The target was a DUF4258 domain-containing protein from Archaea.

Target sequence: MVYFTDIRPTDHYLEEHAKDVPWAEVVEIILTTKDPRKKGNKFEIEKKGYYVLFEIKEKTLYVINAKRA

Starting nanobody, numbered sequentially along the chain: QVQLVETGGGLVQPGGSLRLSCTASGFLVDADMMNWVRQAPGKGLEWLSGIDGDGEYIYYADSVKGRFTISRDNAKNTLYLQMNSLQPDDTAVYFCARVHLVKPFVYRVYWGQGTQVTVSS

Structure prediction before any mutation:
């Protein structure tokens, strides 16, 4: 029933993208998108002028990338 | 210890109205972003509405904007979703969800058990 229980960044995100987009906005974009576009084993969203890339492993959503589009 | 319990679902005719409640324990509903999410049969999760901790920002998905209203009663520690002008495609299990920052950059999402809403003639 529950799709995921945690949202956290990858190490790549923290090293490369953490300052590009406010983290709370990234989380809002993920939560408010009905059908993110599937890209292999990952999901991508373009919304509010941002690009967000994430994957889900073992009920944890990992944000890989977030940048202005 | 954190619990979210949805109530108020049921069978309603098209055009009807329903108010869902989500009673929280183990945290205060005004401390975190609270959300309503639904899942229609055979479909993925659809986020519907959210209210931030201080209540200053309220968000709605386009699909429900103008028909659904999120609110809360802090004295009862309860989140509400008023649903008007219901149509058959609003049929789904409705969940409330708490989004809590447990560490810098780490959110935990707490889900209720869900309440069924069925819109049918």
């Amino acid at each position: 029933m529950v799709y995921f229980t945690d949202i956290r960044p990858t190490d790549h995100y923290l090293e490369e993208h953490a300052k590009d987009v406010p983290w709370a906005e990234v989380v809002e974009i993920i939560l408010t998108t009905k059908d993110p576009r599937k890209k292999g084993n990952k999901f991508e969203i373009e919304k509010k002028g941002y690009y967000v890339l994430f994957e889900i492993k073992e009920k944890t959503l990992y944000v890989i990338n977030a940048k202005r589009a | 210890q954190v619990q979210l319990v949805e109530t108020g679902g049921g069978l309603v005719q098209p055009g009807g109205s329903l108010r869902l409640s989500c009673t929280a324990s183990g945290f205060l509903v005004d401390a975190d972003m609270m959300n309503w999410v639904r899942q229609a049969p055979g479909k993925g999760l659809e986020w519907l509405s959210g209210i931030d901790g201080d209540g200053e920002y309220i968000y709605y998905a386009d699909s429900v904007k103008g028909r659904f209203t999120i609110s809360r009663d802090n004295a009862k520690n309860t989140l509400y979703l008023q649903m008007n002008s219901l149509q058959p495609d609003d049929t789904a299990v409705y969940f409330c969800a708490r989004v809590h920052l447990v560490k810098p950059f780490v959110y935990r999402v707490y889900w209720g058990q869900g309440t069924q809403v069925t819109v049918s003639s």

All structures and outcomes here were computed predictions, and none was confirmed by experiment.

The first design combined p.Arg108Lys and p.Val109Ala in the nanobody's CDR3 loop. Arg108 had formed a salt bridge with target Asp6, while Val109 lay against target Phe4, Thr5 and Ile7 and shared a backbone hydrogen bond with Thr5. The pair scored below the starting nanobody, which remained the incumbent. No reliable binding pose emerged, and neither mutation could be blamed individually.

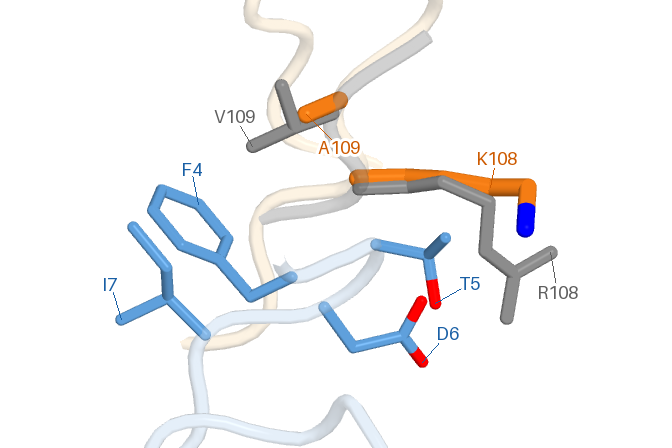
Mutations p.Arg108Lys and p.Val109Ala, with old side chains gray, new ones orange, and target Phe4 through Ile7 blue. Here and below, any dashes link polar atoms that lie close in one sampled model; only those that persist from model to model count as bonds in the text.

Next came p.Phe105Tyr. This CDR3 phenylalanine had touched target Pro9, Leu14 and Trp23, with a backbone hydrogen bond to Trp23. Predicted binding was essentially unchanged, and the incumbent stayed. Tyrosine kept those contacts and also reached target Ala18, apparently to little effect.

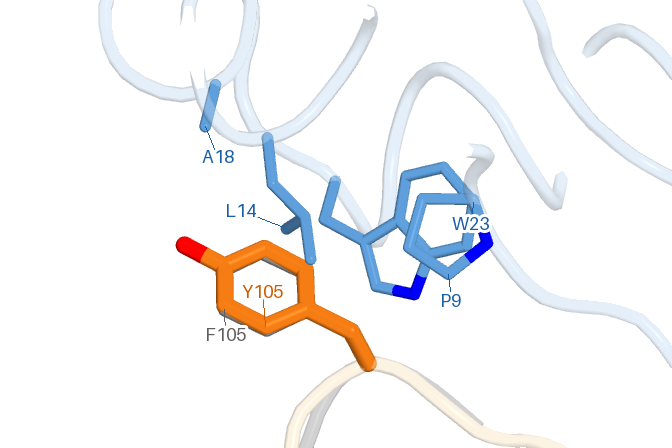
Mutation p.Phe105Tyr beside target Pro9, Leu14, Ala18 and Trp23.

With p.Val109Thr, only the valine facing target Phe4, Thr5 and Ile7 changed. The design was predicted to bind more weakly, and its placement was uncertain. Threonine resembles valine in shape but swaps a methyl for a hydroxyl, so this largely hydrophobic site probably disfavored polarity.

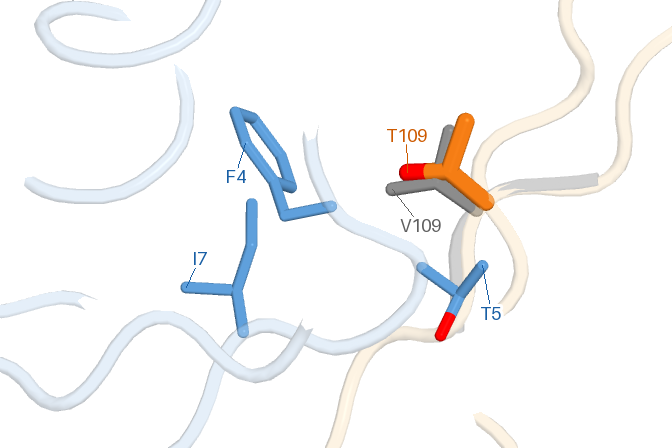
Mutation p.Val109Thr beside target Phe4, Thr5 and Ile7.

The mutation p.Val106Pro replaced a CDR3 valine resting on target Arg8. It scored level with the incumbent and was not kept. Proline still met Arg8, suggesting that the loop tolerated its rigid ring. Elsewhere, binder Tyr107 gained packing against target Ile7, while binder Trp47 lost target Thr32.

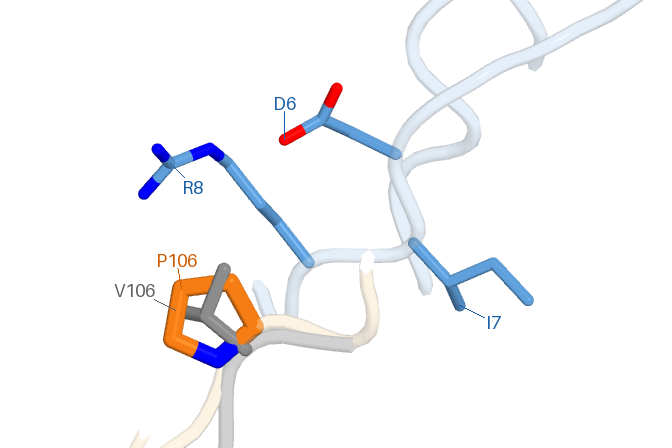
Mutation p.Val106Pro near target Asp6, Ile7 and Arg8.

Earlier in CDR3, p.Val99Tyr changed a residue that touched target Leu31. This was predicted to diminish binding. There was no dependable pose to inspect, though the aromatic ring may have needed more room than the site offered.

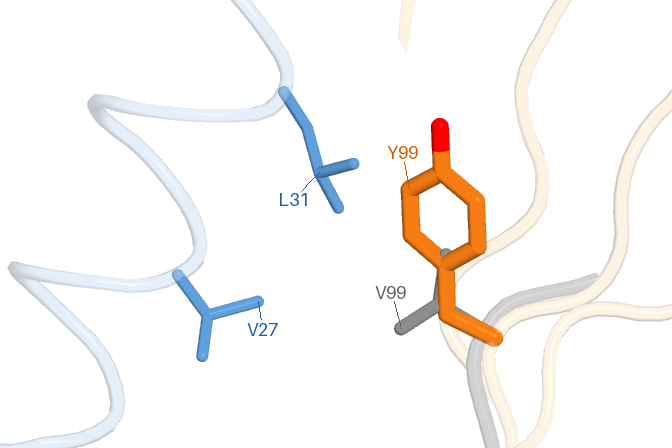
Mutation p.Val99Tyr near target Val27 and Leu31.

Then p.Phe105Leu removed the ring lying against target Pro9, Leu14 and Trp23. The prediction hardly moved, leaving the incumbent in place. Leucine lost Leu14 but held the other two contacts and the backbone bond, so aromaticity seemed dispensable here.

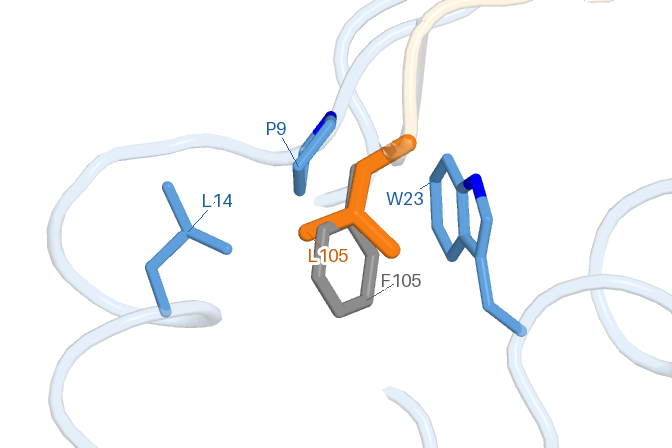
Mutation p.Phe105Leu with target Pro9, Leu14 and Trp23.

Another design paired p.Tyr107Val with p.Val109Phe. In CDR3, Tyr107 had covered target Trp23 and Val27 and bonded backbone to backbone with Ile7, while Val109 met target Phe4, Thr5 and Ile7. The pair came out behind in the prediction, without a trustworthy pose. Moving the aromatic bulk could have left a gap at one site, crowded the other, or both.

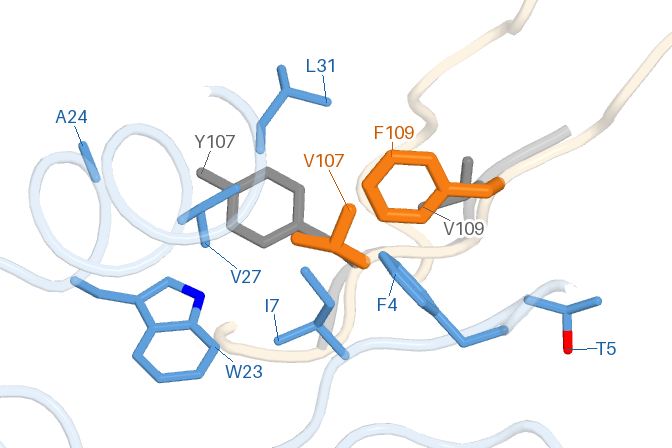
Mutations p.Tyr107Val and p.Val109Phe among target Phe4, Ile7, Trp23 and Val27.

In CDR2, p.Tyr59Leu replaced a tyrosine that only grazed target Glu28. This design was predicted to bind far more tightly and became the incumbent. Leucine settled against Glu28, and binder Tyr57 gained both packing and a hydrogen bond with that glutamate. The smaller side chain may have let CDR2 fit the target helix more closely.

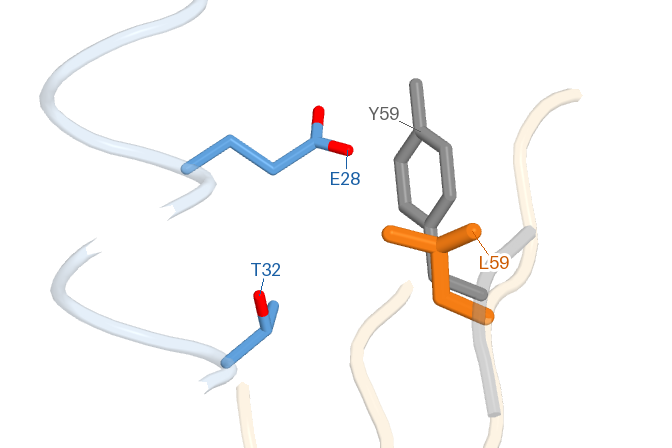
Mutation p.Tyr59Leu beside target Glu28 and Thr32.

On that background, p.Arg108Tyr replaced the arginine that lay against target Asp6 in a salt bridge. The design scored far below the incumbent and could not be placed reliably. Neutral tyrosine cannot pair charges with aspartate, which likely explained the loss.

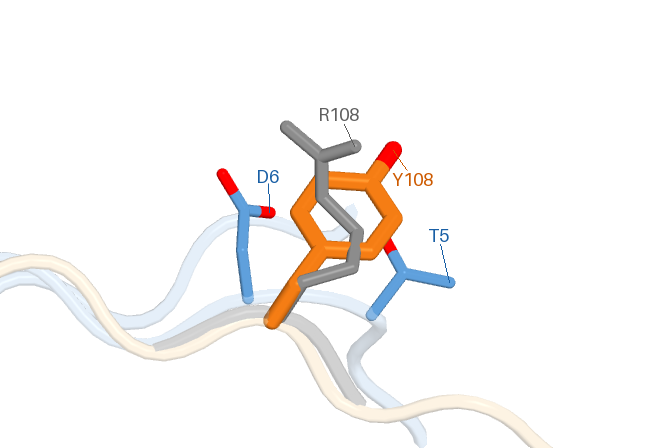
Mutation p.Arg108Tyr near target Thr5 and Asp6.

The next pair was p.Tyr57Arg and p.Val109Tyr, changing the hydrogen-bond partner of target Glu28 and the valine on target Phe4, Thr5 and Ile7. Together they were predicted to diminish binding. Arg57 formed a salt bridge with Glu28 but approached the positive target Lys48. Tyr109 kept its backbone bond and traded Ile7 for target Leu31. Either repulsion or altered packing might have been responsible.

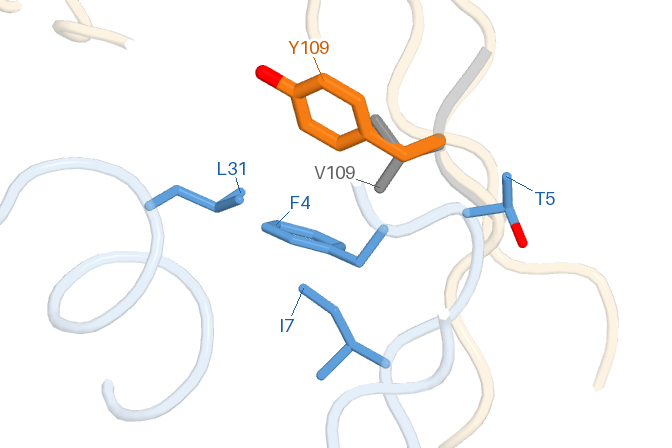
Mutation p.Val109Tyr with target Phe4, Thr5, Ile7 and Leu31.

Mutations p.Tyr107Lys and p.Val109Met replaced the ring over target Trp23 and Val27 and the valine beside target Phe4, Thr5 and Ile7. In the prediction, this design came out far behind. Its pose was unresolved. Putting a charge against hydrophobic residues was a plausible cost, although methionine's share was unknown.

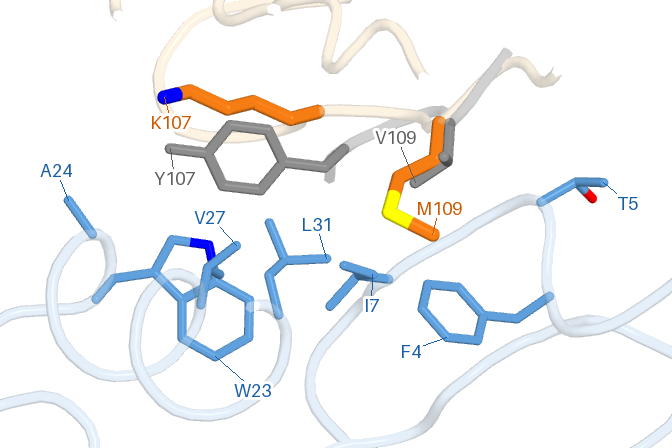
Mutations p.Tyr107Lys and p.Val109Met, laid onto the earlier design's pose, near target Phe4, Ile7, Trp23 and Val27.

With p.Phe105Ile, the residue contacting target Pro9, Leu14 and Trp23 changed again. The design scored below the incumbent. Isoleucine kept the backbone bond to Trp23 but no longer packed against it. Since leucine had preserved that packing, side-chain shape appeared to matter.

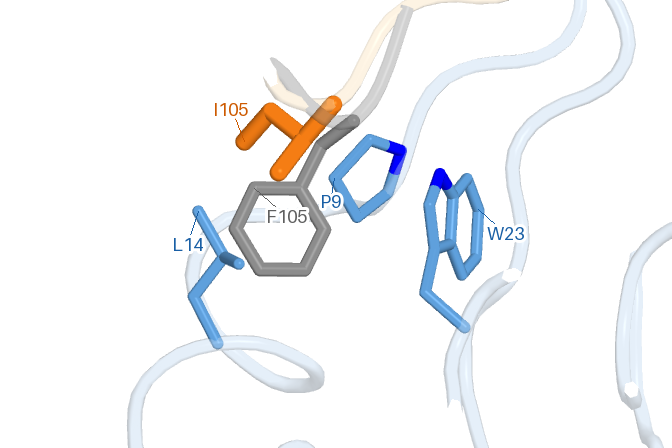
Mutation p.Phe105Ile beside target Pro9, Leu14 and Trp23.

Then p.Glu56Asn accompanied p.Phe105Tyr. Glu56 in CDR2 had no consistent target contact, whereas Phe105 touched target Pro9, Leu14 and Trp23. The combination was predicted to boost binding, and both mutations were carried forward. Asn56 likewise found no steady partner, Tyr105 added target Ala18, and binder Trp111 lost contact with target Tyr3. Tyrosine alone had been neutral on the starting background, so the contacts left this gain unexplained.

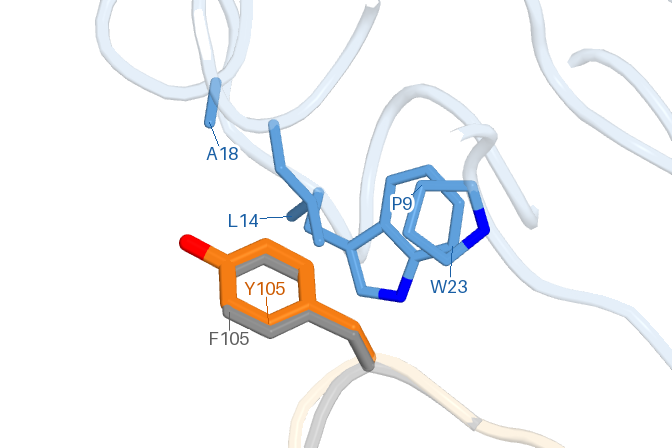
Mutation p.Phe105Tyr with target Pro9, Leu14, Ala18 and Trp23.

The reversal p.Leu59Tyr exchanged the leucine on target Glu28 for the original residue. It was predicted to bind more weakly than the incumbent. Tyrosine lay against target Thr32 instead, while binder Trp47 shifted from Thr32 to target Phe4. Leucine again seemed the closer fit beside this helix.

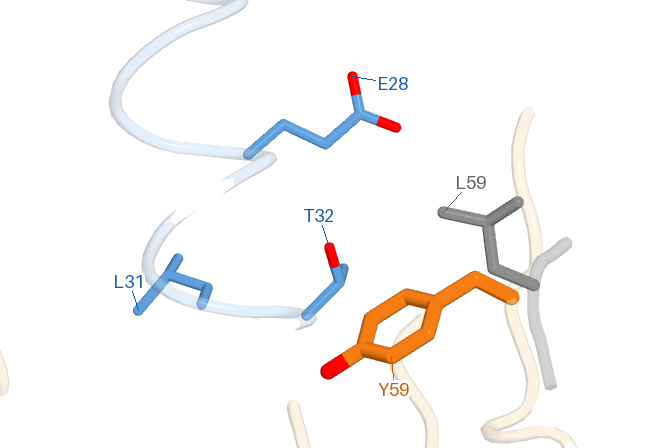
Mutation p.Leu59Tyr near target Glu28, Leu31 and Thr32.

A further design joined p.Tyr105Val and p.Val109Leu. The tyrosine had touched target Pro9, Leu14, Ala18 and Trp23, and the valine target Phe4, Thr5 and Ile7. It scored about even with the incumbent and was set aside. Val105 lost Leu14 and Ala18, while Leu109 kept its predecessor's partners. In the binder framework, Leu45 gained a backbone bond with target Met1, and Trp111 regained target Tyr3. Opposing effects could have cancelled.

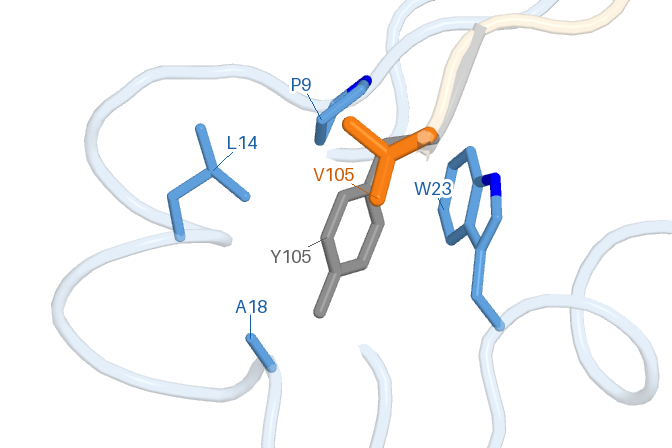
Mutation p.Tyr105Val beside target Pro9, Leu14, Ala18 and Trp23.

Next, p.Tyr57Trp and p.Val106Ile altered the tyrosine bonded to target Glu28 and the valine against target Arg8. This pair came out behind in the prediction. Ile106 still reached Arg8, but Trp57 had no stable contact, making the lost hydrogen bond the likelier cause.

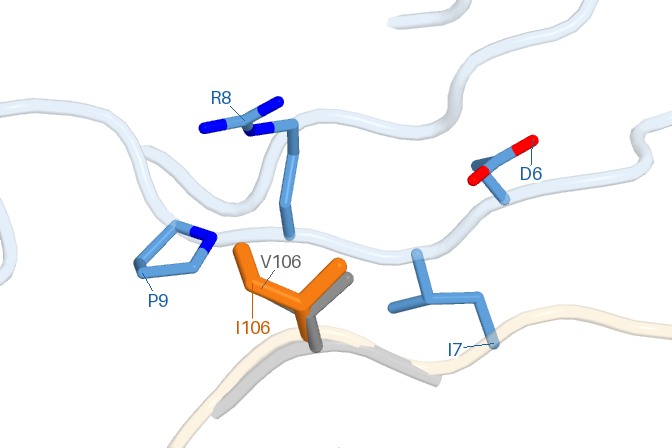
Mutation p.Val106Ile near target Asp6 through Pro9.

The following design carried p.Val106Ile alone, again at the contact with target Arg8. Predicted binding stayed about the same, as did the incumbent. Isoleucine retained Arg8, and binder Trp111 picked up target Tyr3. This pointed to p.Tyr57Trp as the source of the preceding loss.

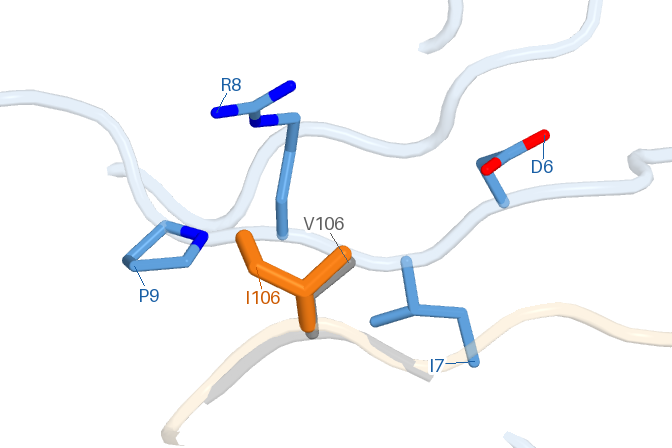
Mutation p.Val106Ile with target Asp6, Ile7, Arg8 and Pro9.

The mutation p.Tyr107Phe removed the hydroxyl from the ring over target Trp23 and Val27. It was predicted to diminish binding. Phenylalanine preserved that packing and the backbone bond with target Ile7, and binder Trp111 gained target Tyr3. The hydroxyl seemed to contribute something these contacts did not reveal.

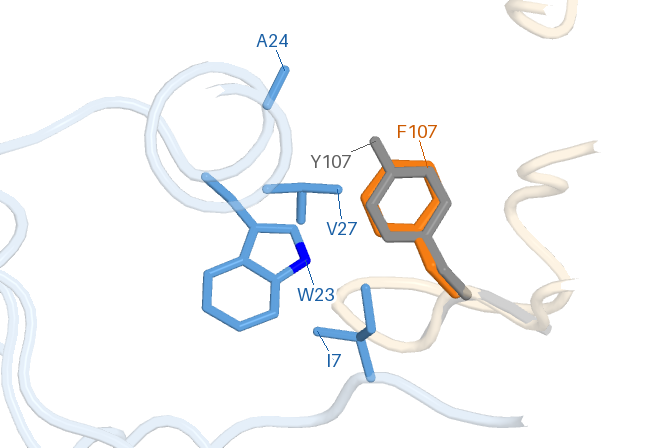
Mutation p.Tyr107Phe beside target Ile7, Trp23, Ala24 and Val27.

On its own, p.Val109Leu lengthened the side chain facing target Phe4, Thr5 and Ile7. The design scored above the incumbent and replaced it. Leucine held all three contacts and the backbone bond, while binder Trp111 gained target Tyr3 and binder Val99 lost target Leu31. The extra carbon probably filled the hydrophobic site more fully, and p.Tyr105Val had apparently offset that benefit earlier.

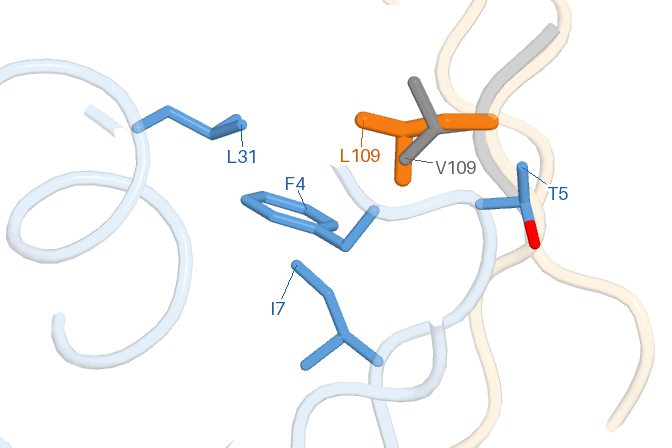
Mutation p.Val109Leu among target Phe4, Thr5, Ile7 and Leu31.

That design was the best overall, carrying p.Glu56Asn, p.Tyr59Leu, p.Phe105Tyr and p.Val109Leu. It was predicted to bind far more tightly than the start, with moderate confidence in the modelled interface.

Final sequence: QVQLVETGGGLVQPGGSLRLSCTASGFLVDADMMNWVRQAPGKGLEWLSGIDGDGNYILYADSVKGRFTISRDNAKNTLYLQMNSLQPDDTAVYFCARVHLVKPYVYRLYWGQGTQVTVSS

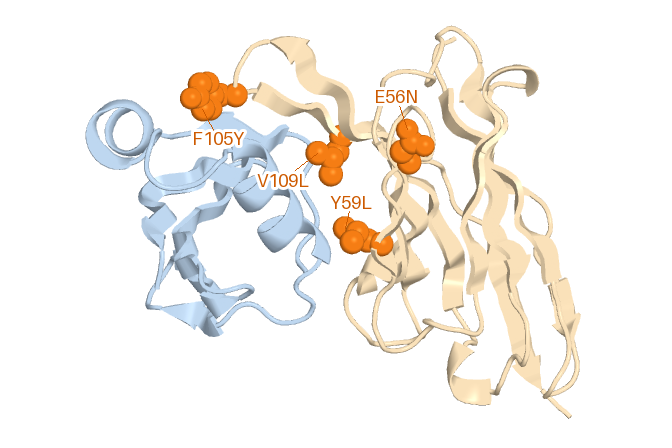
The final complex, with the target pale blue, the binder pale orange, and side chains differing from the start as orange spheres.

The predictions favored a binder whose CDR3 ran along target residues 4 to 9, with backbone bonds from binder positions 107 and 109 to target Ile7 and Thr5. They preferred tyrosine at 107 over target Trp23 and Val27, arginine at 108 opposite target Asp6, and a medium-sized hydrophobic residue, leucine, at 109. Position 105 accepted phenylalanine, tyrosine or leucine against target Pro9 and Trp23, while 106 tolerated valine, isoleucine or proline.

At target Glu28, the favored CDR2 arrangement was Leu59 for packing and Tyr57 for hydrogen bonding. Framework Leu45, Trp47 and Trp111 completed the interface against the target's N-terminus and its Leu31 and Thr32. The predictions argued against tyrosine at binder positions 59, 99 or 108, tryptophan at 57, isoleucine at 105, polar threonine at 109, and removing the hydroxyl at 107.